The target is the bacterial nitrate/nitrite response regulator NarL: MATRPGSIDELTPREMDVLRLLGQGLPNRQIAARLDINERTVKYHVSAILAKLEASNRTEAIMRAIERGLITLEG

The starting binder is a nanobody (VHH): EVQLVESGGGLVQPGGSLRLSCAASDYIYSFPILGWYRQAPGKGREFVAAIDRGGRRDYADSVKGRFTISRDNSKNTVYLQMNSLRAEDTAVYYCAAASSGENSRVYWGQGTQVTVSS

A model of the two together, with the target as the first chain:
Amino acid sequence: MATRPGSIDELTPREMDVLRLLGQGLPNRQIAARLDINERTVKYHVSAILAKLEASNRTEAIMRAIERGLITLEG
Amino acid sequence: EVQLVESGGGLVQPGGSLRLSCAASDYIYSFPILGWYRQAPGKGREFVAAIDRGGRRDYADSVKGRFTISRDNSKNTVYLQMNSLRAEDTAVYYCAAASSGENSRVYWGQGTQVTVSS
Repeated sequence: MATRPGSIDELTPREMDVLRLLGQGLPNRQIAARLDINERTVKYHVSAILAKLEASNRTEAIMRAIERGLITLEG
Repeated sequence: EVQLVESGGGLVQPGGSLRLSCAASDYIYSFPILGWYRQAPGKGREFVAAIDRGGRRDYADSVKGRFTISRDNSKNTVYLQMNSLRAEDTAVYYCAAASSGENSRVYWGQGTQVTVSS
């Protein structure tokens, strides 16, 4: 199915993996290590997540993701 | 259930300052993320600032250098210090708190009006 611009239903599985780790408070370097990818690739995913969630920074993206039921935060 | 109550809004001249407060019914350290949003008439709710449990702060570009988020755990309160206020800062300001656990959610306050006008 074709991807539409601006749809949050279009977060990829890898973007969801990155988003969950963002919610855990991990910096990009640690996300990269956890997913066995380079930090530049993590930055690319973060940028895509920001665009899809209409957020200007990672904290705003995390808040929007929680509001929309996409992730939960660890205690 | 979590309740958030904002105060400190009001009418101020351009270039002026206001300090918003948000009192929480639960201990604010237990929230991984605390923040402030605002909504001007006819617009969507806009991110302003957030502070995490470790003290890391994030700001919208439009307020960087003018606004400061902080918290005082002893008073169970989150603050937004707003300096160099402009007409475009006019909005209802909402306190927000993100909870942790299986039932993570964002709690919102009722809002406090800030009006920047000559």

Residues are numbered sequentially along each chain, without an antibody numbering scheme. All structures here are computer-generated, and the effects on binding are predicted from them rather than measured.

The site is a helix of NarL running from R58 to E67, flanked by N57 and by a tail that includes T72 and L73. At the start of the helix, the binder's F47, A50 and D58 gather around target N57, T59 and E60. Further along, binder I33 and V106 cover the hydrophobic face formed by target I62, M63 and I66. At the tail, binder P32 rests against target L73, while G101 and S104 of CDR3 hydrogen-bond to its backbone.

## Candidate 1: A50G

Due to A50G, the predicted interaction is reinforced. In CDR2, A50 presses against target T59, whereas glycine only grazes it. Binder F47 now reaches T59, and D58 gains a hydrogen bond to its backbone, although binder I33 loses contact with T59 and W108 with target E67. Removing the methyl group probably lets the start of the helix settle better against its binder neighbours. A50G is carried forward.

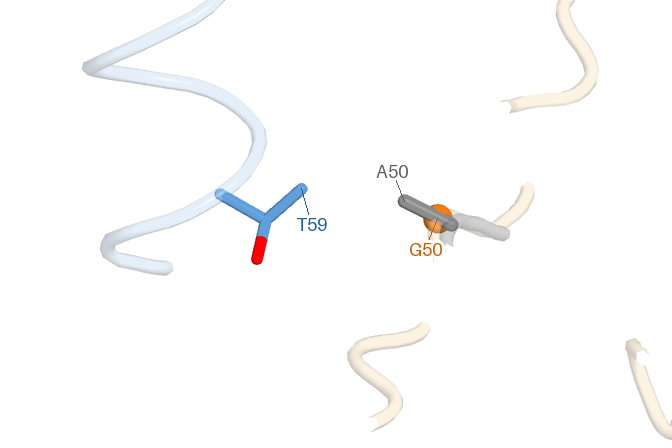
A50G beside target T59, with the old side chain in gray, the new one in orange and the target in blue. In every panel, a dashed line is a polar contact in that particular model; the description keeps to bonds found in a majority of the models.

## Candidate 2: V106R

The V106R variant is predicted to bind far less tightly than the best design so far. V106, in CDR3, lies against target M63, I66 and E67. Arginine keeps M63 and forms a salt bridge with E67, but leaves I66. An exposed salt bridge may be too little reward for placing a long, charged side chain on a largely hydrophobic patch.

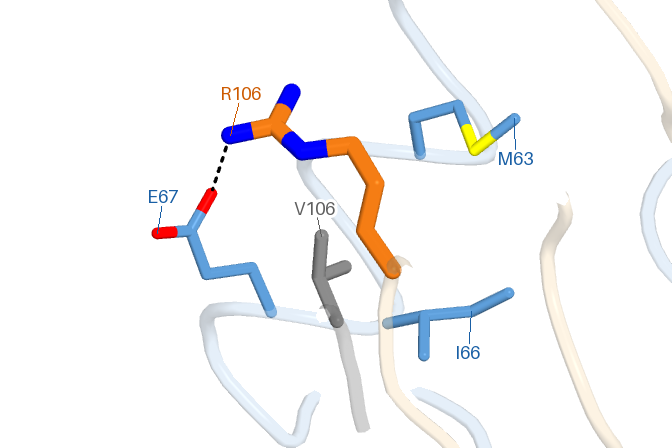
V106R with target M63, I66 and E67.

## Candidate 3: S100I

The modelled grip of the S100I variant loosens sharply. Serine at this CDR3 position sits against target L73, while isoleucine contacts E74 and G75 instead. The branched side chain seems not to fit where serine does, and a glutamate and a glycine offer it little hydrophobic surface in exchange.

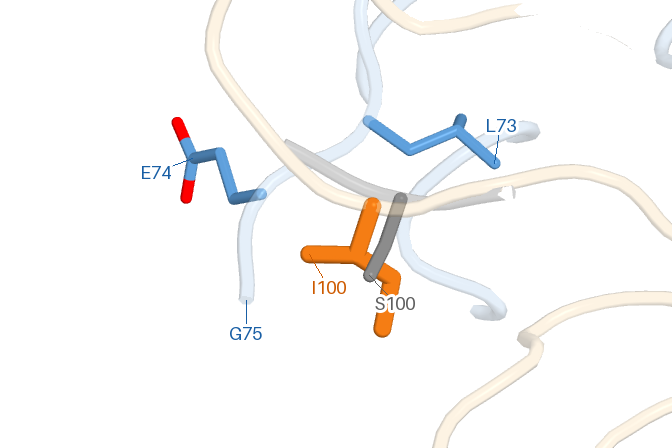
S100I with target L73, E74 and G75.

## Candidate 4: V106I

Our model estimates that V106I boosts binding. Isoleucine keeps valine's contacts with target M63 and E67 and loses the one with I66, so the contacts alone do not explain the gain. A slightly larger hydrophobic group may fit M63 better. Since arginine also leaves I66, its poor result more likely reflects charge or length. V106I joins A50G in the best design so far.

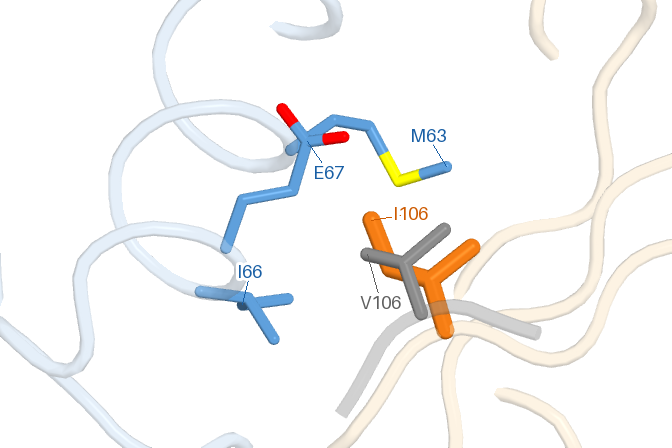
V106I with target M63, I66 and E67.

## Candidate 5: A98I

I'd call A98I a heavy loser for predicted binding. A98, in CDR3, touches target M63, and isoleucine extends to I66 and L73 as well. Binder F47 also gains M63 and I106 gains I66, but binder R53 loses its hydrogen bond to the backbone of target G75. Extra bulk in the middle of the interface may push the tail out of position, so added contact need not mean a better fit.

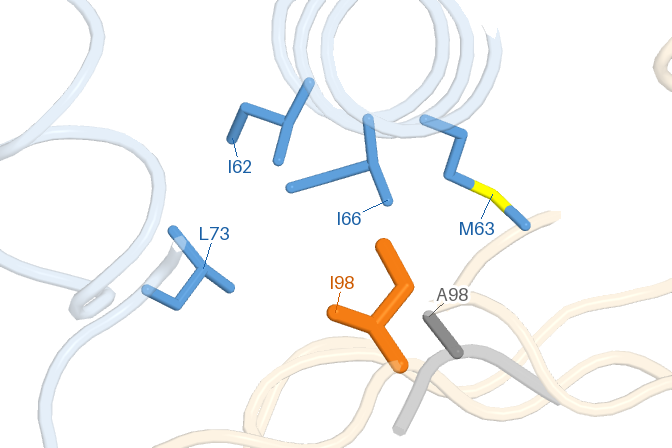
A98I with target I62, M63, I66 and L73.

## Candidate 6: S99Y

The computed affinity conferred by S99Y trails that of the best design so far. S99, in CDR3, only brushes target L73, and tyrosine finds no lasting contact at all, though binder I106 picks up target I66. With no partner for its ring, tyrosine may simply disturb the shape of the loop.

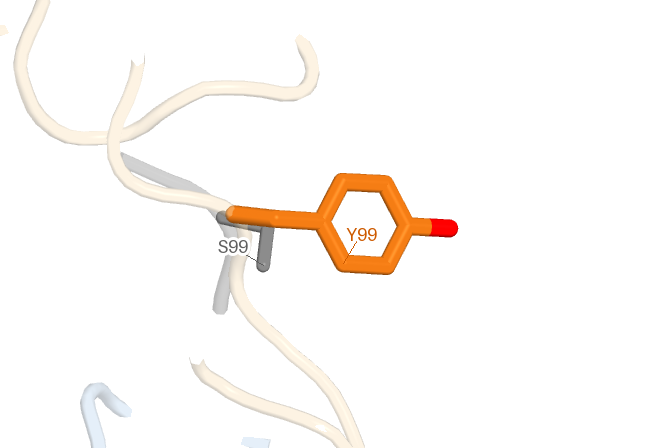
S99Y, with no target residue near enough to be drawn.

## Candidate 7: R56I/D58S/S100N

Due to R56I/D58S/S100N, the predicted interaction is badly undermined. In CDR2, I56 replaces a positive charge near target R58 with packing against P27 and R58. S58 still hydrogen-bonds to target T59, but gives up aspartate's bond to the T59 backbone and its packing with N57 and T59. In CDR3, N100 contacts target G75 in place of L73 and E74, and binder R53 loses its bond to G75. Both ends of the site are disturbed, so no single edit can take the blame.

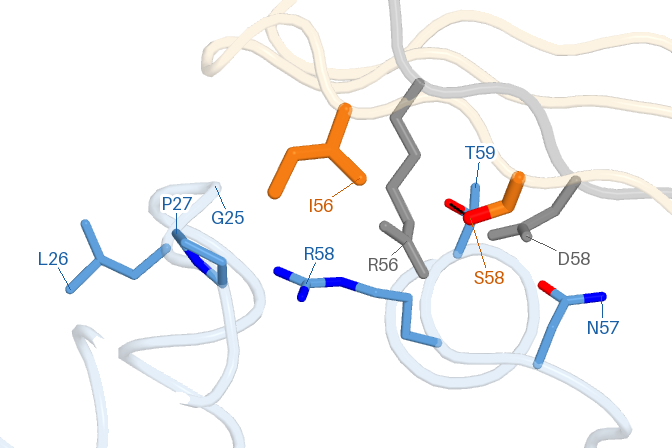
D58S and R56I with target residues including P27, N57, R58 and T59.

## Candidate 8: S104F

The S104F variant is expected to bind much less tightly than the best design so far. S104 lies against target T72 and hydrogen-bonds to the backbone of L73. With phenylalanine, the binder cannot be placed reliably, so there are no new contacts to read. The ring has no hydroxyl to make that bond and is probably too large for the space between helix and tail.

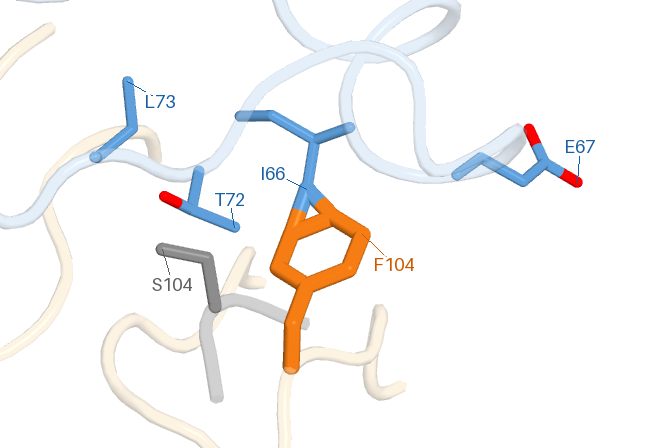
S104F with target I66, E67, T72 and L73.

## Candidate 9: D58N

The predicted grip of the D58N variant loosens greatly. Asparagine preserves the packing with target N57 and T59 and a hydrogen bond to T59, but the bond to the T59 backbone disappears. The first turn of a helix exposes backbone NH groups and carries a partial positive charge, which suits a carboxylate. Since the two side chains are nearly the same size, charge and hydrogen bonding are the likely difference.

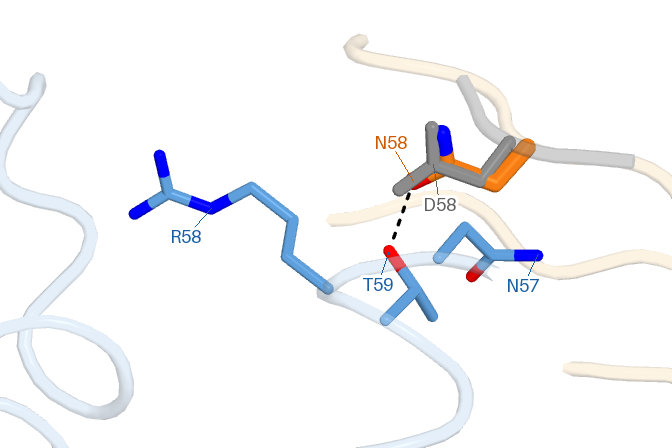
D58N with target N57, R58 and T59.

## Candidate 10: R56F

Our model estimates that R56F leaves binding about the same. Binder R56 sits near the like charge of target R58, and phenylalanine removes that pairing while only skimming T59. The repulsion may be mild to begin with, as it often is between flexible side chains in water. R56 stays.

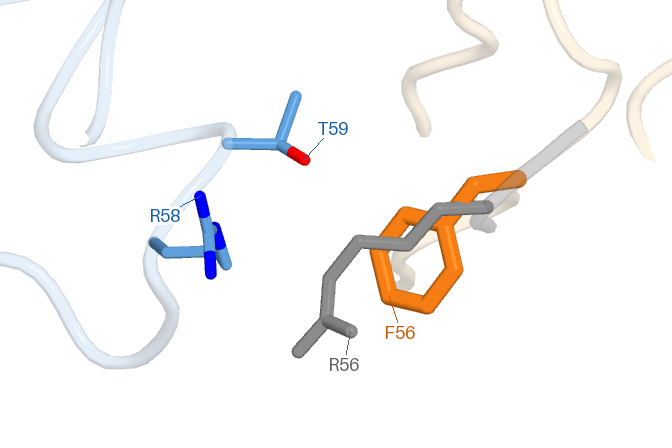
R56F with target R58 and T59.

## Candidate 11: A96G

On the prediction, I'd call A96G a loser for binding. A96, at the base of CDR3, makes glancing contact with target M63. Glycine loses it, although binder I106 gains target I66. So small a change in contacts explains little; the methyl group may also support the loop, which glycine would leave more flexible.

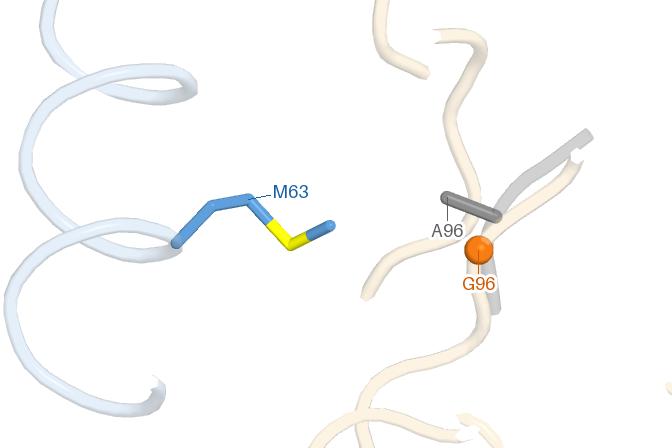
A96G with target M63.

## Candidate 12: R56W

The predicted affinity conferred by R56W roughly equals that of the best design so far. Tryptophan removes the positive charge near target R58 but makes only faint contact with R58 and T59. As with phenylalanine, the ring appears to find no pocket at this edge of the site, and the edit is not kept.

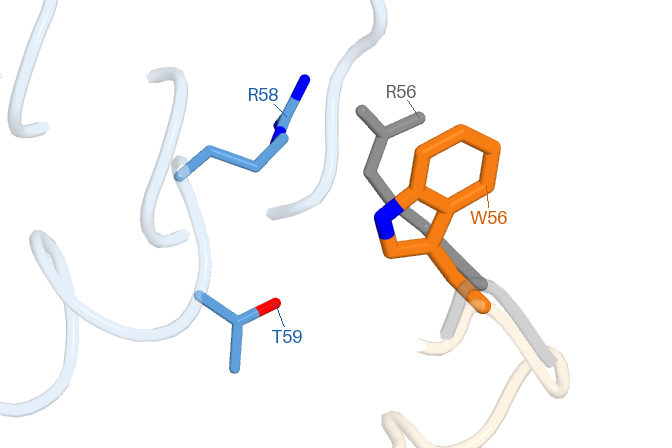
R56W with target R58 and T59.

## Candidate 13: D58S/G101D/S104I

Due to D58S/G101D/S104I, the modelled interaction is severely undermined. Each original residue makes a hydrogen bond to target backbone: D58 at T59, and G101 and S104 at L73. The variant has no dependable binding arrangement, so its contacts are unknown. Altering the anchors at both ends of the site plausibly accounts for this, but the edits cannot be judged separately.

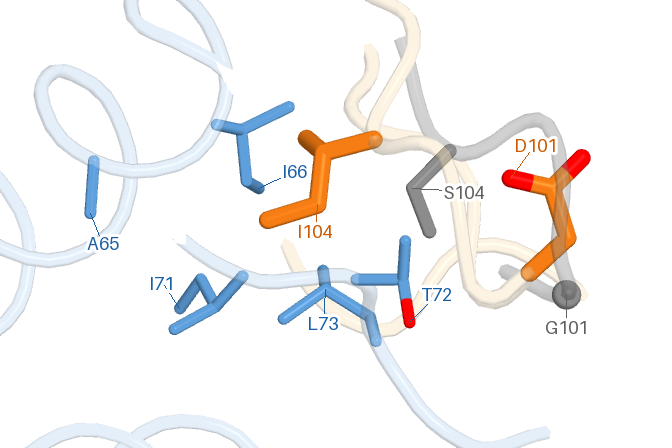
S104I and G101D, with the variant laid onto the earlier design's pose, near target A65, I66, I71, T72 and L73.

## Candidate 14: G50S

The G50S variant is predicted to bind far less tightly than the best design so far. G50 just meets target T59, and with serine there the model settles on no trustworthy complex. Glycine thus outperforms both alanine and serine, which suggests that T59 needs the room even a small side chain would occupy.

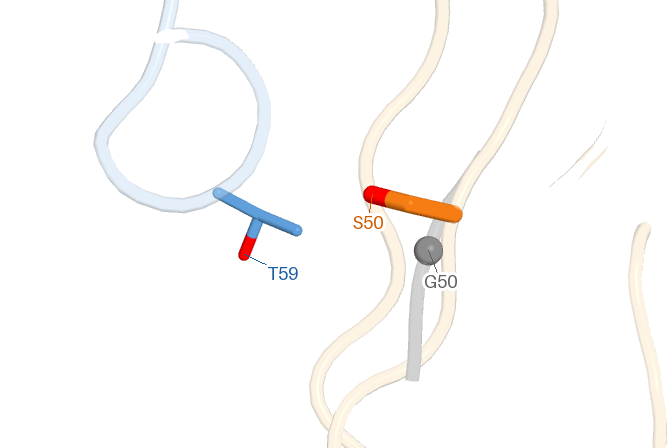
G50S with target T59.

## Candidate 15: R53L

The computed grip of the R53L variant loosens. R53, in CDR2, hydrogen-bonds to the backbone of target G75, the last residue of the chain shown. Leucine is shorter, has no side-chain donor and makes no consistent contact. The arginine probably helps to tether the end of the tail.

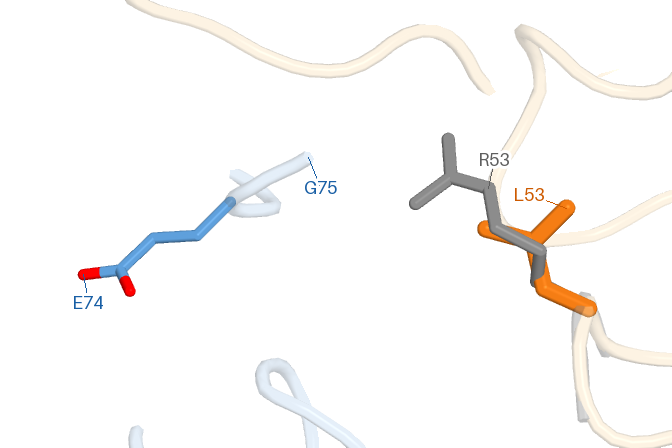
R53L with target E74 and G75.

## Candidate 16: P32M/D58N/G101Y

Our model estimates that P32M/D58N/G101Y greatly diminishes binding. In CDR1, M32 rests on target L73 as proline does. N58 again lacks the bond to the backbone of target T59, and Y101 loses glycine's backbone bond to L73 with nothing in its place. Binder Y59 also loses a backbone hydrogen bond to target N57, while I106 gains I66. D58N is very damaging alone, so the share of the other edits is uncertain.

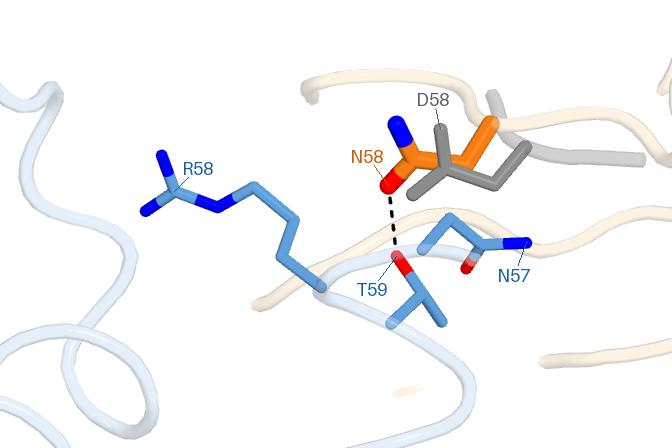
The D58N edit of this candidate with target N57, R58 and T59.

## Candidate 17: G54L/S100A/S104T

I'd call G54L/S100A/S104T a winner for predicted binding. T104 keeps serine's contact with target T72 and its hydrogen bond to the L73 backbone, and adds packing against I66. A100 only brushes the tail, where serine lies against L73 and E74. Position 54, in CDR2, has no stable contact before or after. Elsewhere, binder I33 regains target T59, I106 gains I66, and R56 is no longer close to target R58.

Threonine offers an attractive explanation, since it retains the hydroxyl and adds a methyl group beside a hydrophobic surface, but no variant isolates it. All three edits are carried forward.

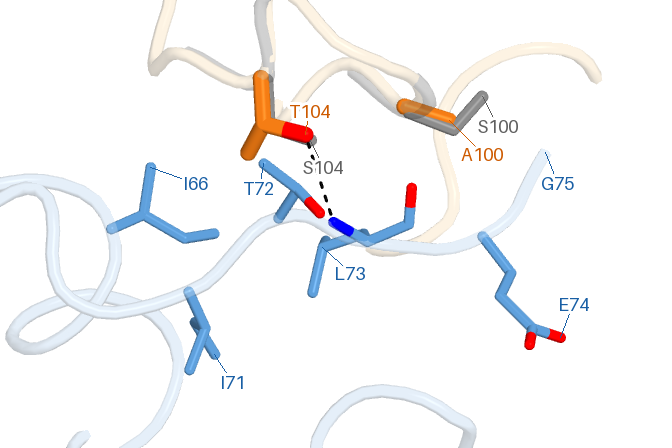
S104T and S100A with target I66 and I71 through G75.

## Candidate 18: Y59H/S99K/G101V

The expected affinity conferred by Y59H/S99K/G101V falls far behind that of the best design so far. In CDR2, H59 grazes target N57 much as tyrosine does. K99 loses a light touch on target L73, and V101 loses the backbone bond to it. Binder A100 gains target E74, but I33 leaves T59, A98 leaves M63, R53 releases G75, and R56 is again near the like charge of R58. Glycine at 101 may permit a loop shape that valine resists, though that position is never edited alone.

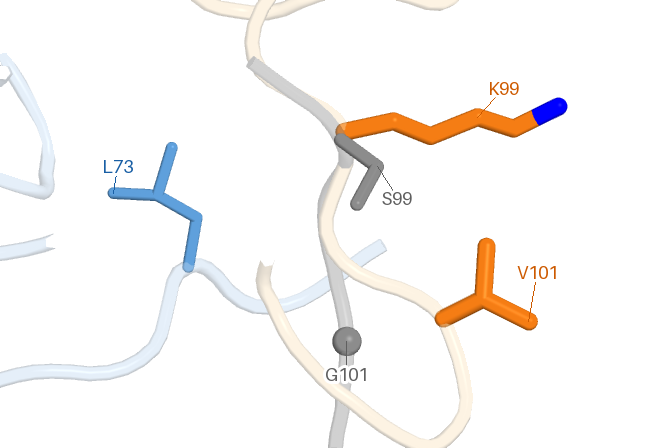
G101V and S99K with target L73.

## Candidate 19: E102R

With E102R, the predicted interaction is essentially undisturbed. Glutamate and arginine at this CDR3 position each make only marginal contact with target T72. Tolerance of a full charge reversal suggests that the side chain mostly faces solvent. The edit is not kept.

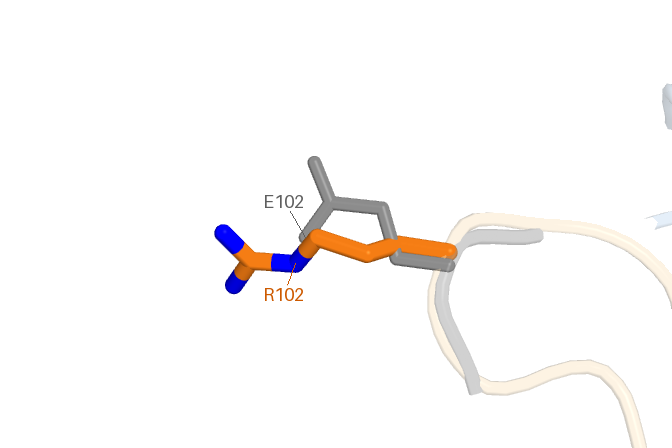
E102R, with no target residue near enough to be drawn.

## What NarL wants from a binder

The best design overall is candidate 17, which carries A50G/G54L/S100A/S104T/V106I: EVQLVESGGGLVQPGGSLRLSCAASDYIYSFPILGWYRQAPGKGREFVAGIDRLGRRDYADSVKGRFTISRDNSKNTVYLQMNSLRAEDTAVYYCAAASAGENTRIYWGQGTQVTVSS

It is predicted to bind far better than the starting nanobody, and its interface is modelled with confidence.

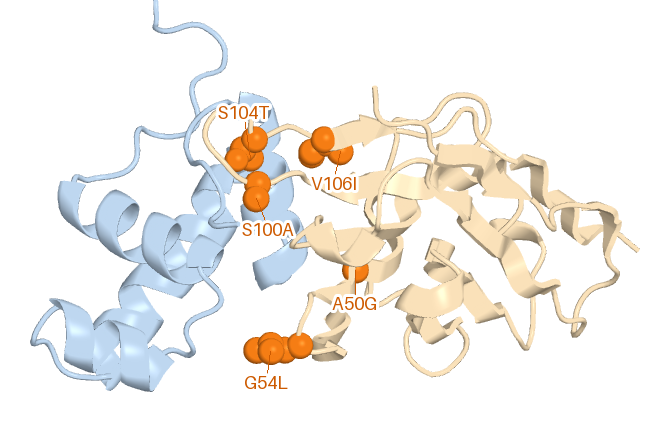
The whole final complex, with the target in pale blue, the binder in pale orange and the side chains that differ from the start as orange spheres.

The predictions favor a closely fitted hydrophobic centre with hydrogen bonds to target backbone on either side. In the centre, binder I33, Y37, A98 and I106 surround target M63, with I33 also reaching I62 and I106 reaching I66. Isoleucine is the best residue tried at 106, while alanine is preferred to isoleucine at 98 and to glycine at 96.

At the start of the helix, the predictions favor aspartate at binder position 58 to bond with target T59, and glycine at 50 to leave it room beside binder F47. At the tail, they favor a small hydroxyl side chain at 104, a small residue at 100, and arginine at 53 to reach target G75. Binder P32 lies against L73, and G101 is best retained for its backbone bond, although that evidence comes only from combined edits.

The changes to avoid, by these predictions, are added bulk at binder positions 50, 98, 99 and 100, an aromatic ring at 104, arginine at 106 and loss of the carboxylate at 58. Positions 56 and 102 tolerate the single edits tried but gain nothing from them.